Some binding sites offer a single obvious handle, such as a deep greasy pocket or a cluster of charge. This one offers neither. It is a mixed surface of strands and loops, where nonpolar side chains sit among acids, lysines and asparagines. A binder has to cover the greasy parts without burying polar groups that go unsatisfied. The target is a putative small protein, possibly one domain of the sequence shown, and the binder is an antibody Fv with a heavy chain (HC) and a light chain (LC).

Everything here is computed, not measured: the structures are predicted, and each mutation's effect is inferred from how a structure prediction model rates the resulting interface. Residues are numbered sequentially along each chain.

Target: MDINRNLSKEPESLFYYQPGDLVILKHAELNSPIMLVQEKVTRQFKQGGKICDMFKGMKCIWFDKNNVLQEAIFSTKDLQLYK

Starting template: VH: QVQLPESGPRLVKPSETLSLTCSVSGESISNSKYLYTWIRQHPGKGLEWIGNIDEDGDTNYSPSLKTRLTISIDTSKNQFYLRLNSATAADTAVYYCARAFNFKGSRGTTIRIVSVWGQGTTVTVSS VL: DIVMTQSPLSLPVTPGEPASISCRSSQSLPGSISNNNLDWYLQKPGQSPQLLIYLAIIRTSGVPDRFSGSGSGTYFTLKISRVEAEDVGVYYCMQGVSLPYTFGQGTKVEIK

Modelled complex:
Amino acid sequence: MDINRNLSKEPESLFYYQPGDLVILKHAELNSPIMLVQEKVTRQFKQGGKICDMFKGMKCIWFDKNNVLQEAIFSTKDLQLYK
Amino acid sequence: QVQLPESGPRLVKPSETLSLTCSVSGESISNSKYLYTWIRQHPGKGLEWIGNIDEDGDTNYSPSLKTRLTISIDTSKNQFYLRLNSATAADTAVYYCARAFNFKGSRGTTIRIVSVWGQGTTVTVSS
Amino acid sequence: DIVMTQSPLSLPVTPGEPASISCRSSQSLPGSISNNNLDWYLQKPGQSPQLLIYLAIIRTSGVPDRFSGSGSGTYFTLKISRVEAEDVGVYYCMQGVSLPYTFGQGTKVEIK
């Protein structure tokens, strides 16, 4: 991330998936689990004496082959809605 | 592997209290991702959700049973319990404990998945 | 209470042929934009129910791909592309949208 950019304005792809959305990985050789979006993940940082948030990704959950709950954080660019 | 054996008396007299225990093995109840659930199946009929409880003791009860129903949890024993007062013949059923995953979406929706079931125990209410 | 109505209630099948079970809800069953909060369970003879499909379309681990779920709103379908002998039992749909959570009456699938 370029630290000199205006962090309050993201590209047009600021569209976040919502908690409860079903998603898959765009480019995972079609073996992506179907995942449930849990939450948006951000990290705090200080700029000009203010606390600001930087978007880090979407936390997604799924059940693996043993029915064990798994979770991971993905960039929105790596995800697509499961239809 | 998670197992949810049910235990308790198989015969209950009318007006007495039906009490069951679910002993969870293979995972800790203290994991806040799950709802621990009671479901029953009446003879020759379908399934009826009874209620659930989370690790903090917060419950949801079927409205038809709520006035007679208590579900409780003991995380130190890795157990949760069903207590149904004033039993009648209509309470004769196979009782299952089960584990559900409960997720609330930002749009006010709730997603519930009952992923693991116990083997069931038959309780007969008869004089 | 959301009423769940299954059809048919009894489904005799010949092995190798397809089977289809429908489930109607008295109210819409939204999960989110891309899913519906409807689950399918199979209770094989002498066993407890087991989760087969959740969120209308997602097979649980170990469920063969001959099982598929579809539907939205108030109408949902479970299909078995080729019935096998181990598929016999009672199939239930369940809504997880509002209390009390409710099941369909069950569809008994048996070999004729």
């Amino acid at each position: 991330m370029d630290i000199n950019r205006n962090l309050s304005k993201e590209p047009e792809s600021l569209f976040y998936y919502q908690p409860g959305d079903l998603v898959i990985l765009k480019h995972a050789e079609l073996n992506s689990p179907i995942m449930l979006v849990q939450e948006k993940v951000t990290r705090q940082f200080k700029q000009g004496g203010k606390i600001c948030d930087m978007f880090k990704g979407m936390k997604c959950i799924w059940f693996d082959k043993n029915n064990v709950l798994q979770e991971a954080i993905f960039s929105t660019k790596d995800l697509q809605l499961y239809k | 592997q998670v197992q949810l054996p049910e235990s308790g008396p198989r015969l209950v007299k009318p007006s007495e209290t039906l009490s069951l225990t679910c002993s969870v093995s293979g995972e800790s109840i203290s994991n806040s991702k799950y709802l621990y659930t009671w479901i029953r199946q009446h003879p020759g009929k379908g399934l009826e959700w009874i209620g659930n409880i989370d690790e903090d003791g917060d419950t949801n009860y079927s409205p038809s049973l709520k006035t007679r129903l208590t579900i409780s949890i003991d995380t130190s024993k890795n157990q949760f319990y069903l207590r149904l007062n004033s039993a009648t013949a209509a309470d004769t059923a196979v009782y299952y404990c089960a584990r559900a995953f409960n997720f609330k979406g930002s749009r006010g929706t709730t997603i519930r998945i009952v992923s693991v079931w116990g083997q069931g125990t038959t309780v007969t209410v008869s004089s | 209470d959301i009423v769940m109505t299954q059809s048919p209630l009894s489904l005799p099948v010949t092995p190798g042929e397809p089977a289809s079970i429908s489930c109607r809800s008295s109210q819409s069953l939204p999960g989110s934009i891309s899913n519906n909060n409807l689950d399918w369970y199979l209770q094989k003879p002498g066993q407890s129910p087991q989760l087969l499909i959740y969120l209308a379309i997602i097979r649980t681990s170990g469920v063969p791909d001959r099982f598929s779920g579809s539907g939205s709103g108030t109408y949902f379908t479970l299909k078995i592309s080729r019935v096998e002998a181990e598929d016999v039992g009672v199939y239930y749909c369940m809504q997880g949208v509002s209390l009390p959570y409710t099941f369909g009456q069950g569809t008994k699938v048996e070999i004729k």

Problem: What happens to binding of the target when the binder carries HC Y34→I/R99→H/F103→W and LC I58→H? In the template, F103 in CDR-H3 packs against the target's L36 and Q38, and I58 in CDR-L2 against L22 and I34. Y34 (CDR-H1) and R99 (CDR-H3) only graze L69 and N67.

Solution: Binding probably deteriorates, so the template stays. The model offers no trustworthy placement for this mutant, so there are no new contacts to read. One plausible factor is polar histidine replacing isoleucine beside nonpolar L22 and I34.

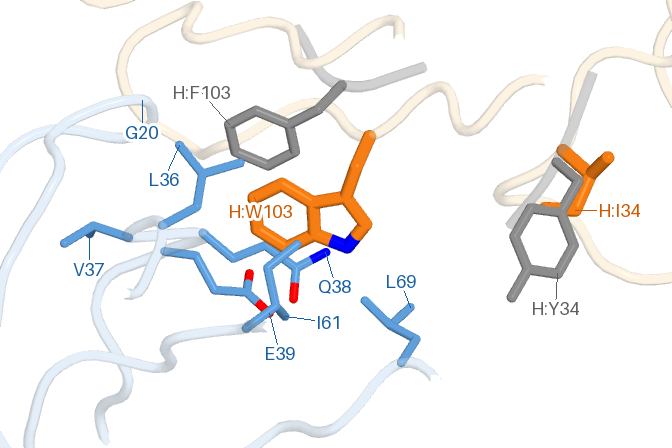
HC F103→W and Y34→I near the target's L36, Q38 and L69, with old side chains gray, new ones orange and target residues blue. Throughout, dashed lines are the polar contacts of just the one model drawn; the text counts only contacts that most of the models share.

Problem: Before I put HC F103→Q/R107→Y/I113→T and LC N35→L on the order sheet, tell me: do they hurt binding to the target? F103 still covers L36 and Q38, and N35 in CDR-L1 rests on L22. R107 and I113, both in CDR-H3, have no steady contact.

Solution: Yes, predicted binding suffers, and the template is kept. Again the pose is too uncertain to interpret. Glutamine is a poor nonpolar partner for L36, which may contribute, but four mutations arrived together and none can be singled out.

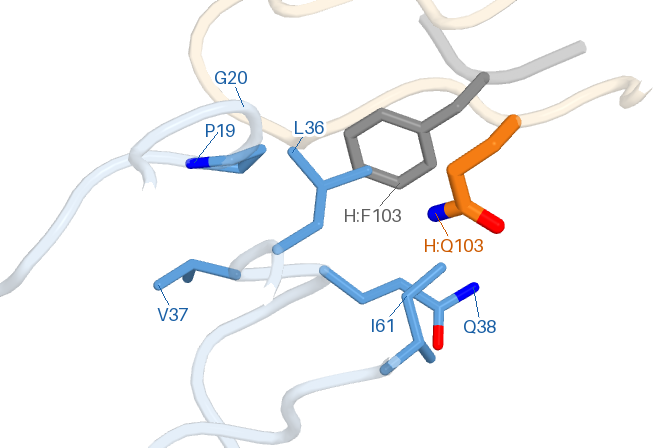
HC F103→Q beside the target's P19, L36 and Q38.

Problem: After HC F103→H/R107→T and LC L55→V/I58→Y, does the binder bind the target more or less avidly? The template's L55, in CDR-L2, packs on L22, next to I58 with its hold on L22 and I34. F103 is as before, and R107 touches nothing steadily.

Solution: Much less avidly, it seems, and the template is unchanged. No reliable pose emerges. The mutant alters three nonpolar contact residues at once, so a weakened greasy core is a reasonable guess, though not a demonstrated one.

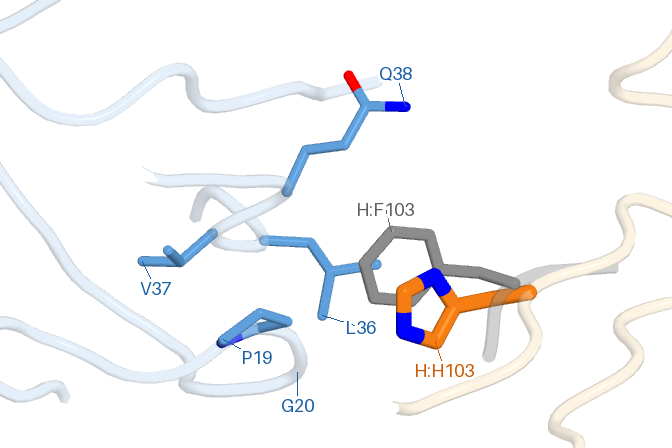
HC F103→H beside the target's P19, L36 and Q38.

Problem: Does the LC S32→L/S34→W/L55→N/I58→M variant weaken or strengthen the association of the binder with the target? S32 and S34 belong to CDR-L1 and make only light contact, the first with G20 and L22, the second with L22 and Y82. L55 and I58 are the CDR-L2 pair on L22.

Solution: It weakens it, by a wide predicted margin, so the template survives. The mutant's contacts cannot be resolved with confidence. Polar asparagine in place of L55 is a likely liability against L22, but the bulky new CDR-L1 residues could matter just as much.

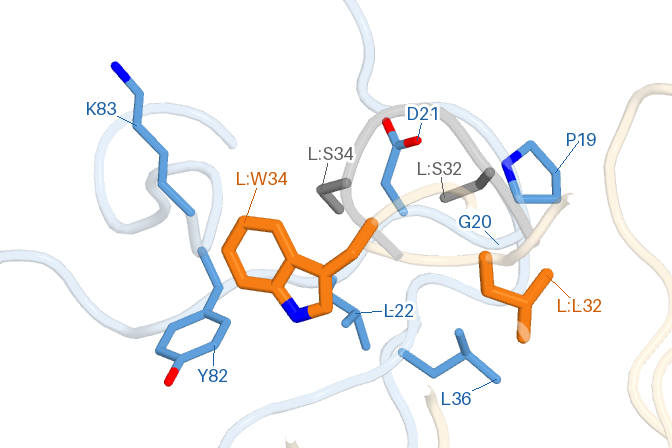
LC S34→W and S32→L near the target's G20, L22 and Y82.

Problem: Is binding to the target diminished in the HC F103→M/S115→G variant? F103 packs on L36 and Q38, while S115, further along CDR-H3, has no steady contact.

Solution: No; it is predicted to be enhanced, and this mutant becomes the new template. M103 keeps L36 and Q38 and adds P19, while G115 lightly meets F63 and N67. Elsewhere in CDR-H3, F101 now reaches Q38, I113 packs on F63, and S106 forms a backbone-to-backbone H-bond with P19. Methionine is nonpolar and flexible, which may suit this patch, but the glycine could share the credit.

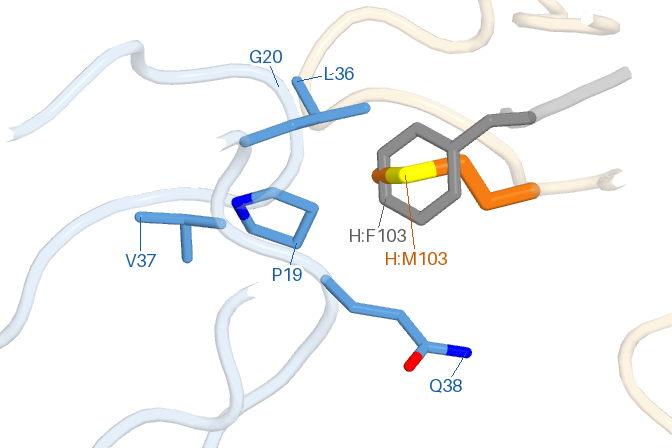
HC F103→M with the target's P19, L36 and Q38.

Problem: I would be grateful to learn whether the LC S32→G/I33→L/S34→Y/S61→R variant is expected to keep, gain or lose binding to the target. In the new template, S32 H-bonds to the backbone of G20, S34 brushes L22, and I33 is idle. S61, in CDR-L2, H-bonds with the backbone of F63 and packs on D64.

Solution: Likely to keep it, with no gain to justify a change of template. L33 makes a backbone H-bond to D21 and packs on L81, Y34 covers L81 and K83, and R61 lies against D64 and K65. In exchange, S61's H-bonds go, and HC V116 lets go of V68. Gains and losses seem to cancel.

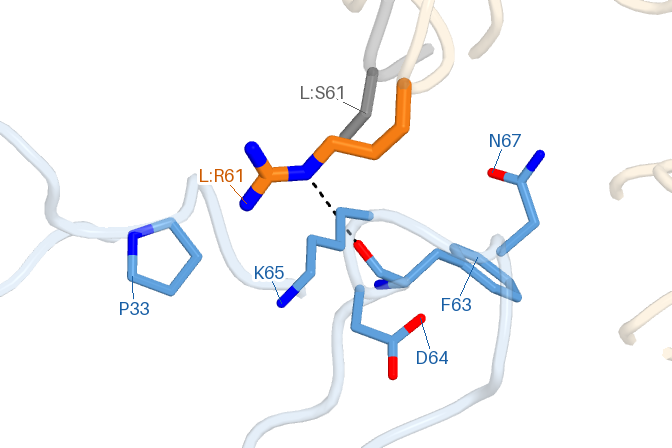
LC S61→R near the target's F63, D64 and K65.

Problem: What happens to binding of the target when the binder carries HC K33→H/I113→V? K33, in CDR-H1, packs on L69 and forms a salt bridge with E71. I113 packs on F63.

Solution: Binding probably deteriorates badly, and the template stands. The mutant has no dependable pose. Histidine carries less positive charge than lysine at neutral pH, so a weaker attraction to E71 is one possible cause; the smaller valine at 113 is another.

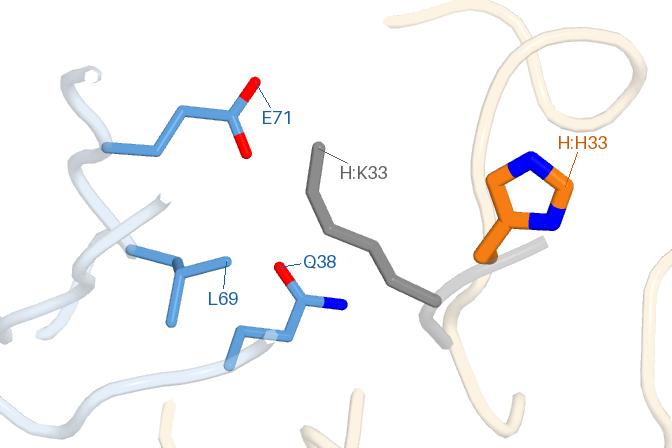
HC K33→H near the target's Q38, L69 and E71.

Problem: Before I put LC I57→F/T60→V on the order sheet, tell me: do they hurt binding to the target? Both residues sit in CDR-L2. I57 lightly touches L22 and Y82, and T60 packs on F63.

Solution: No, they actually help, by prediction, and the pair is carried into the template. F57 now packs firmly on L22 and Y82, and V60 holds its place on F63. Both changes put more nonpolar character against nonpolar or aromatic neighbors, though their separate shares are unknown.

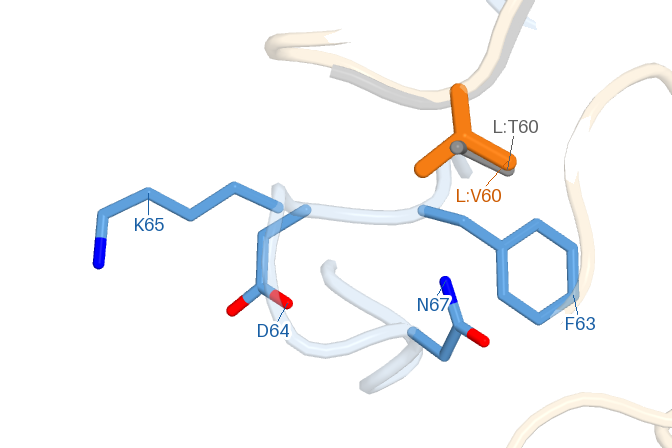
LC T60→V with the target's F63, D64 and N67.

Problem: After HC E27→D/V116→I, does the binder bind the target more or less avidly? E27, in CDR-H1, just reaches V68, and V116, late in CDR-H3, packs on the same residue.

Solution: Less avidly, it seems, so the template holds. D27, one carbon shorter, loses its contact, while I116 packs on both N67 and V68. The contacts don't clearly explain the drop, since I116 touches more than V116 did.

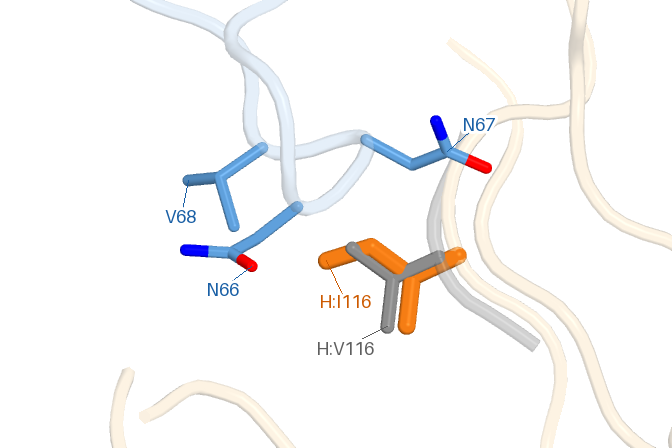
HC V116→I beside the target's N66, N67 and V68.

Problem: Does the HC Y34→F/G105→L and LC N35→L/F57→P variant weaken or strengthen the association of the binder with the target? Y34 packs on L69, G105 in CDR-H3 grazes P19, and F57 covers L22 and Y82. N35 currently has no steady contact.

Solution: It weakens it, according to the model, and the template is retained. L35 gains G20 and L22, but P57 keeps only L22, and the binder shifts its pose. M103 loses P19 and F101 loses Q38. Proline lacks the aromatic ring that met Y82, a plausible cost among several changes.

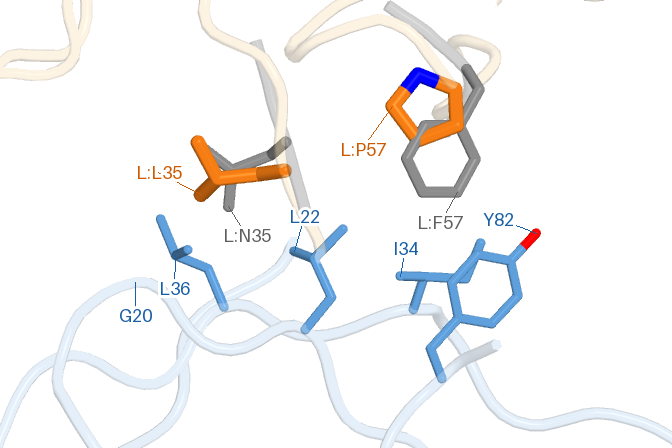
LC F57→P and N35→L around the target's G20, L22 and Y82.

Problem: Is binding to the target diminished in the HC V116→Y and LC N35→H/Y54→F/F57→V variant? V116 sits on V68, F57 on L22 and Y82, and the framework residue Y54 on F63. N35 is still unengaged.

Solution: Yes, greatly diminished by prediction, and the template is untouched. Y116 packs on N67 instead of V68, and V57 only skims Y82 and K83. H35 finds G20, and F54 stays on F63. LC L51 also loses its backbone H-bond to N67. Valine is smaller than phenylalanine, which fits the thinner contact at 57, but the blame can't be divided.

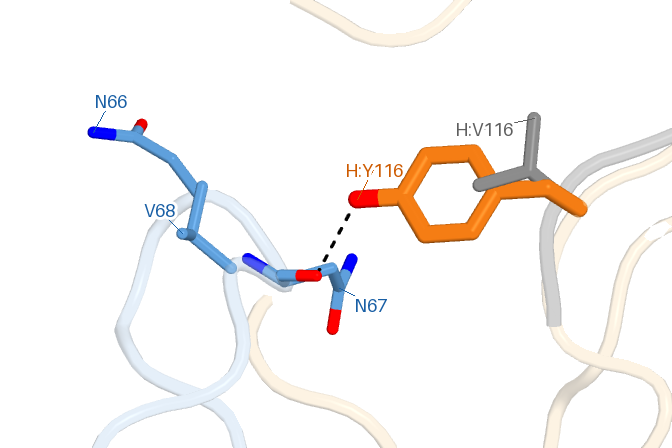
HC V116→Y beside the target's N66, N67 and V68.

Problem: I would be grateful to learn whether the HC N31→S/G105→L/S106→R and LC N35→L variant is expected to keep, gain or lose binding to the target. N31 (CDR-H1) and N35 make no steady contact, and G105 only grazes P19. S106 packs on Q18 and shares a backbone-to-backbone H-bond with P19.

Solution: Likely to gain binding, so this mutant is the new template. L105 now packs on P19, and L35 on G20 and L22. R106 touches nothing steadily, and S31 is equally quiet. The two leucines add nonpolar contact, which may outweigh what S106 gave up, but no mutation was tested alone.

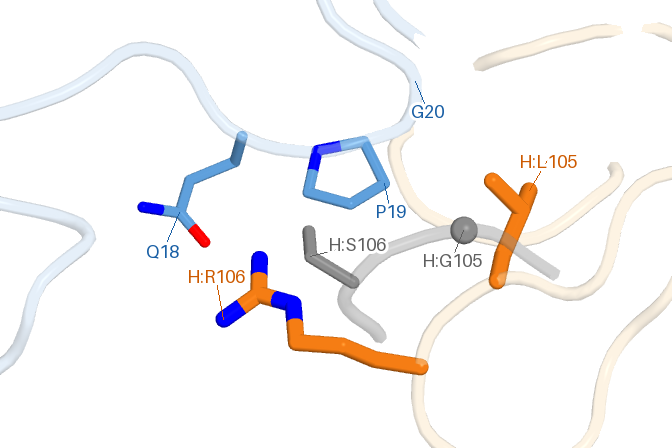
HC S106→R and G105→L near the target's Q18, P19 and G20.

Problem: What happens to binding of the target when the binder carries HC Y34→F/T109→S? Y34 packs on L69, and T109, in CDR-H3, has no steady contact.

Solution: Binding probably stays level, and the template is kept. F34 still packs on L69 and S109 remains idle. Tyrosine's hydroxyl appears dispensable here, since the aromatic ring is preserved.

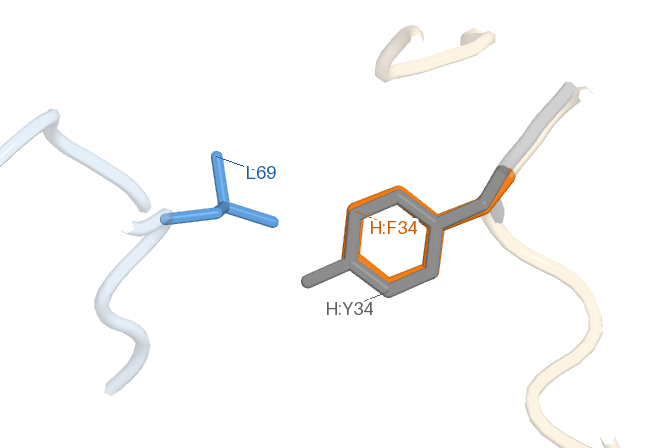
HC Y34→F against the target's L69.

Problem: Before I put HC K33→S and LC I33→P on the order sheet, tell me: do they hurt binding to the target? HC K33 packs on L69 and pairs with E71, whereas LC I33, in CDR-L1, has no steady contact.

Solution: No, they're essentially neutral by prediction, and the template carries on. S33 gives up the salt bridge but H-bonds to Q38. HC Q1 also packs on N66, and V116 gains a backbone-to-backbone H-bond with N67. These new polar contacts may offset the lost charge pair.

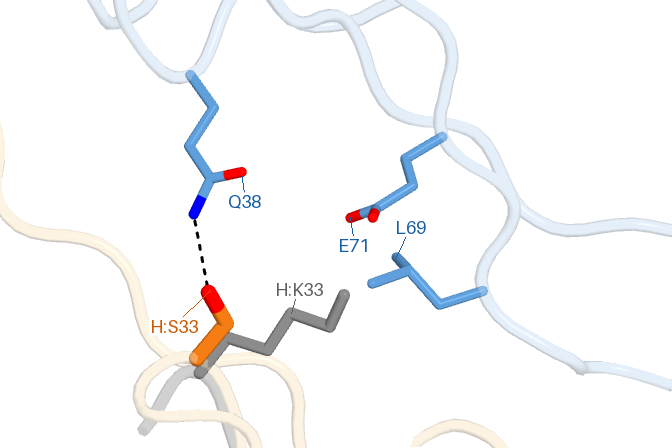
HC K33→S near the target's Q38, L69 and E71.

Problem: After LC L55→Q/V60→T, does the binder bind the target more or less avidly? In this template L55 packs on L36, and V60 on F63.

Solution: Less avidly, it seems, and the template remains. Q55 has no steady contact. T60 keeps F63 and even adds packing and an H-bond to N67. Losing a nonpolar partner for L36 is the likelier cost, though the two changes were not separated.

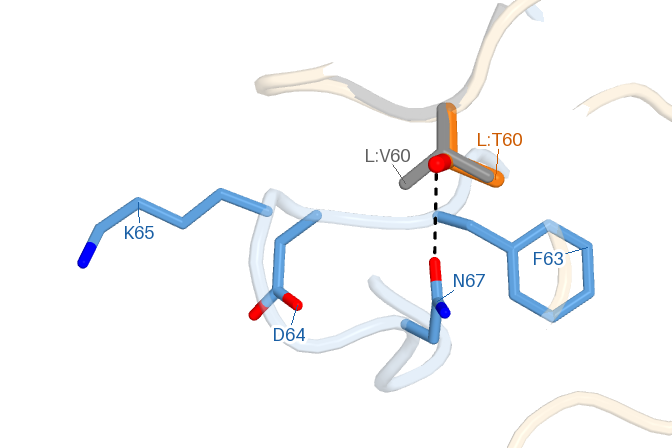
LC V60→T with the target's F63, K65 and N67.

Problem: Does the HC L105→W and LC S61→D variant weaken or strengthen the association of the binder with the target? L105 packs on P19. S61 H-bonds with the backbone of F63 and packs on D64.

Solution: It weakens it, and severely by prediction, so the template is not replaced. W105 covers P19 and G20, but M103 loses both P19 and L36, and F101 loses Q38. D61 keeps its backbone-to-backbone H-bond with F63 and packs on P33 and D64. Placing one acid against another is probably unfavorable, though the tryptophan may be just as costly.

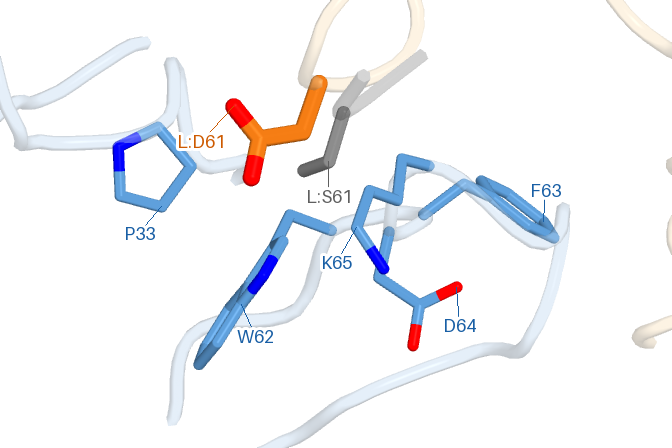
LC S61→D near the target's P33, F63 and D64.

Problem: Is binding to the target diminished in the HC Y34→F/F101→Y variant? Y34 packs on L69, while F101, in CDR-H3, packs on Q38, I61 and L69.

Solution: No, it is predicted to be undiminished, though not improved, so the template stays. F34 holds L69. Y101 packs on I61 and L69 and H-bonds to Q38. The added hydroxyl seems to be tolerated because it has a polar neighbor.

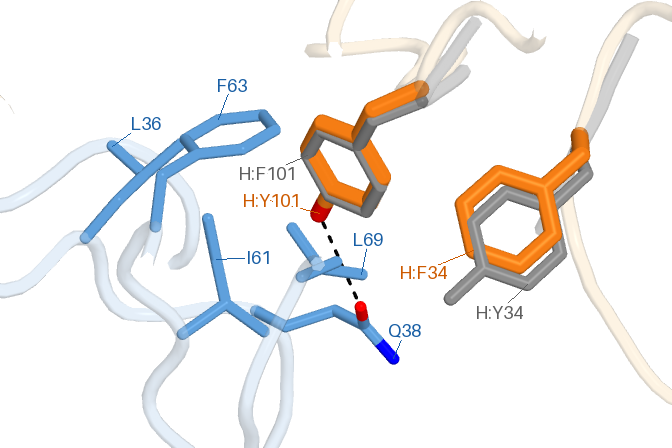
HC F101→Y and Y34→F near the target's Q38, I61 and L69.

Problem: I would be grateful to learn whether the HC Y34→W/V116→L and LC L35→I/V60→A variant is expected to keep, gain or lose binding to the target. Y34 packs on L69, V116 on V68, L35 on G20 and L22, and V60 on F63.

Solution: Likely to lose binding, leaving the template in place. W34 and A60 keep their partners, but L116 moves from V68 to N67, and I35 no longer packs on L22. F101 also loses Q38. The thinner nonpolar contact fits the result, without showing which mutation matters most.

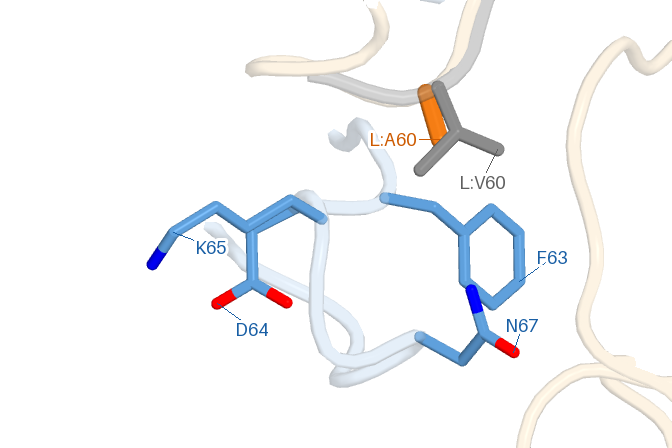
LC V60→A with the target's F63, D64 and N67.

The best design overall is therefore the mutant that added HC N31→S/G105→L/S106→R and LC N35→L to the earlier HC F103→M/S115→G and LC I57→F/T60→V. It is predicted to be far better than the start, although its modelled interface is only moderately confident.

Final design: VH: QVQLPESGPRLVKPSETLSLTCSVSGESISSSKYLYTWIRQHPGKGLEWIGNIDEDGDTNYSPSLKTRLTISIDTSKNQFYLRLNSATAADTAVYYCARAFNMKLRRGTTIRIVGVWGQGTTVTVSS VL: DIVMTQSPLSLPVTPGEPASISCRSSQSLPGSISLNNLDWYLQKPGQSPQLLIYLAFIRVSGVPDRFSGSGSGTYFTLKISRVEAEDVGVYYCMQGVSLPYTFGQGTKVEIK

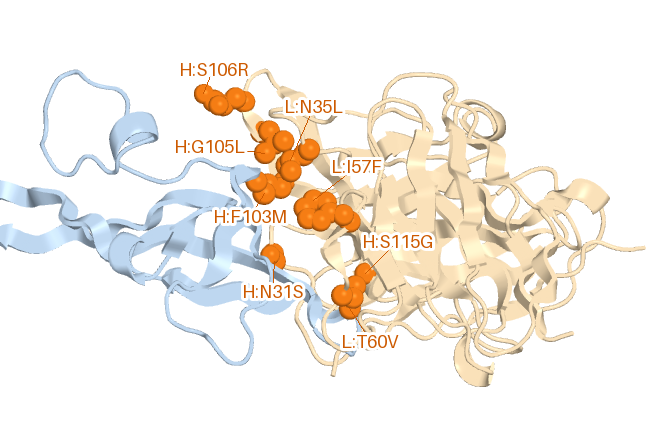
The whole final complex, target pale blue and binder pale orange, with the side chains that differ from the start as orange spheres.

What does this target want from a binder? The predictions favor a mostly nonpolar surface with a few well-placed polar contacts. In HC, position 103 does best with methionine over P19, L36 and Q38; tryptophan, glutamine and histidine all appeared in losing mutants. Position 101 wants an aromatic ring, phenylalanine or tyrosine, and so does 34, where the two also look interchangeable. Leucine at 105 suits P19, while tryptophan came with a heavy loss. Valine at 116 is the safe choice over V68, since isoleucine, leucine and tyrosine all sat in weaker mutants. Lysine at 33 can pair with E71, but serine held level, so that charge is useful rather than essential.

In LC, the predictions favor phenylalanine at 57 over L22 and Y82, leucine at 55, isoleucine at 58 and valine at 60. Leucine at 35 reaches G20 and L22, but it appeared in losing mutants as well as the best one, so its value depends on its company. Serine at 61 serves the F63 backbone well; arginine there was tolerated, whereas an acid beside D64 is best avoided. Polar replacements at 55 and 58 are poor bets too. Since nearly every mutation was tried in company, these are preferences to test one at a time, not settled rules.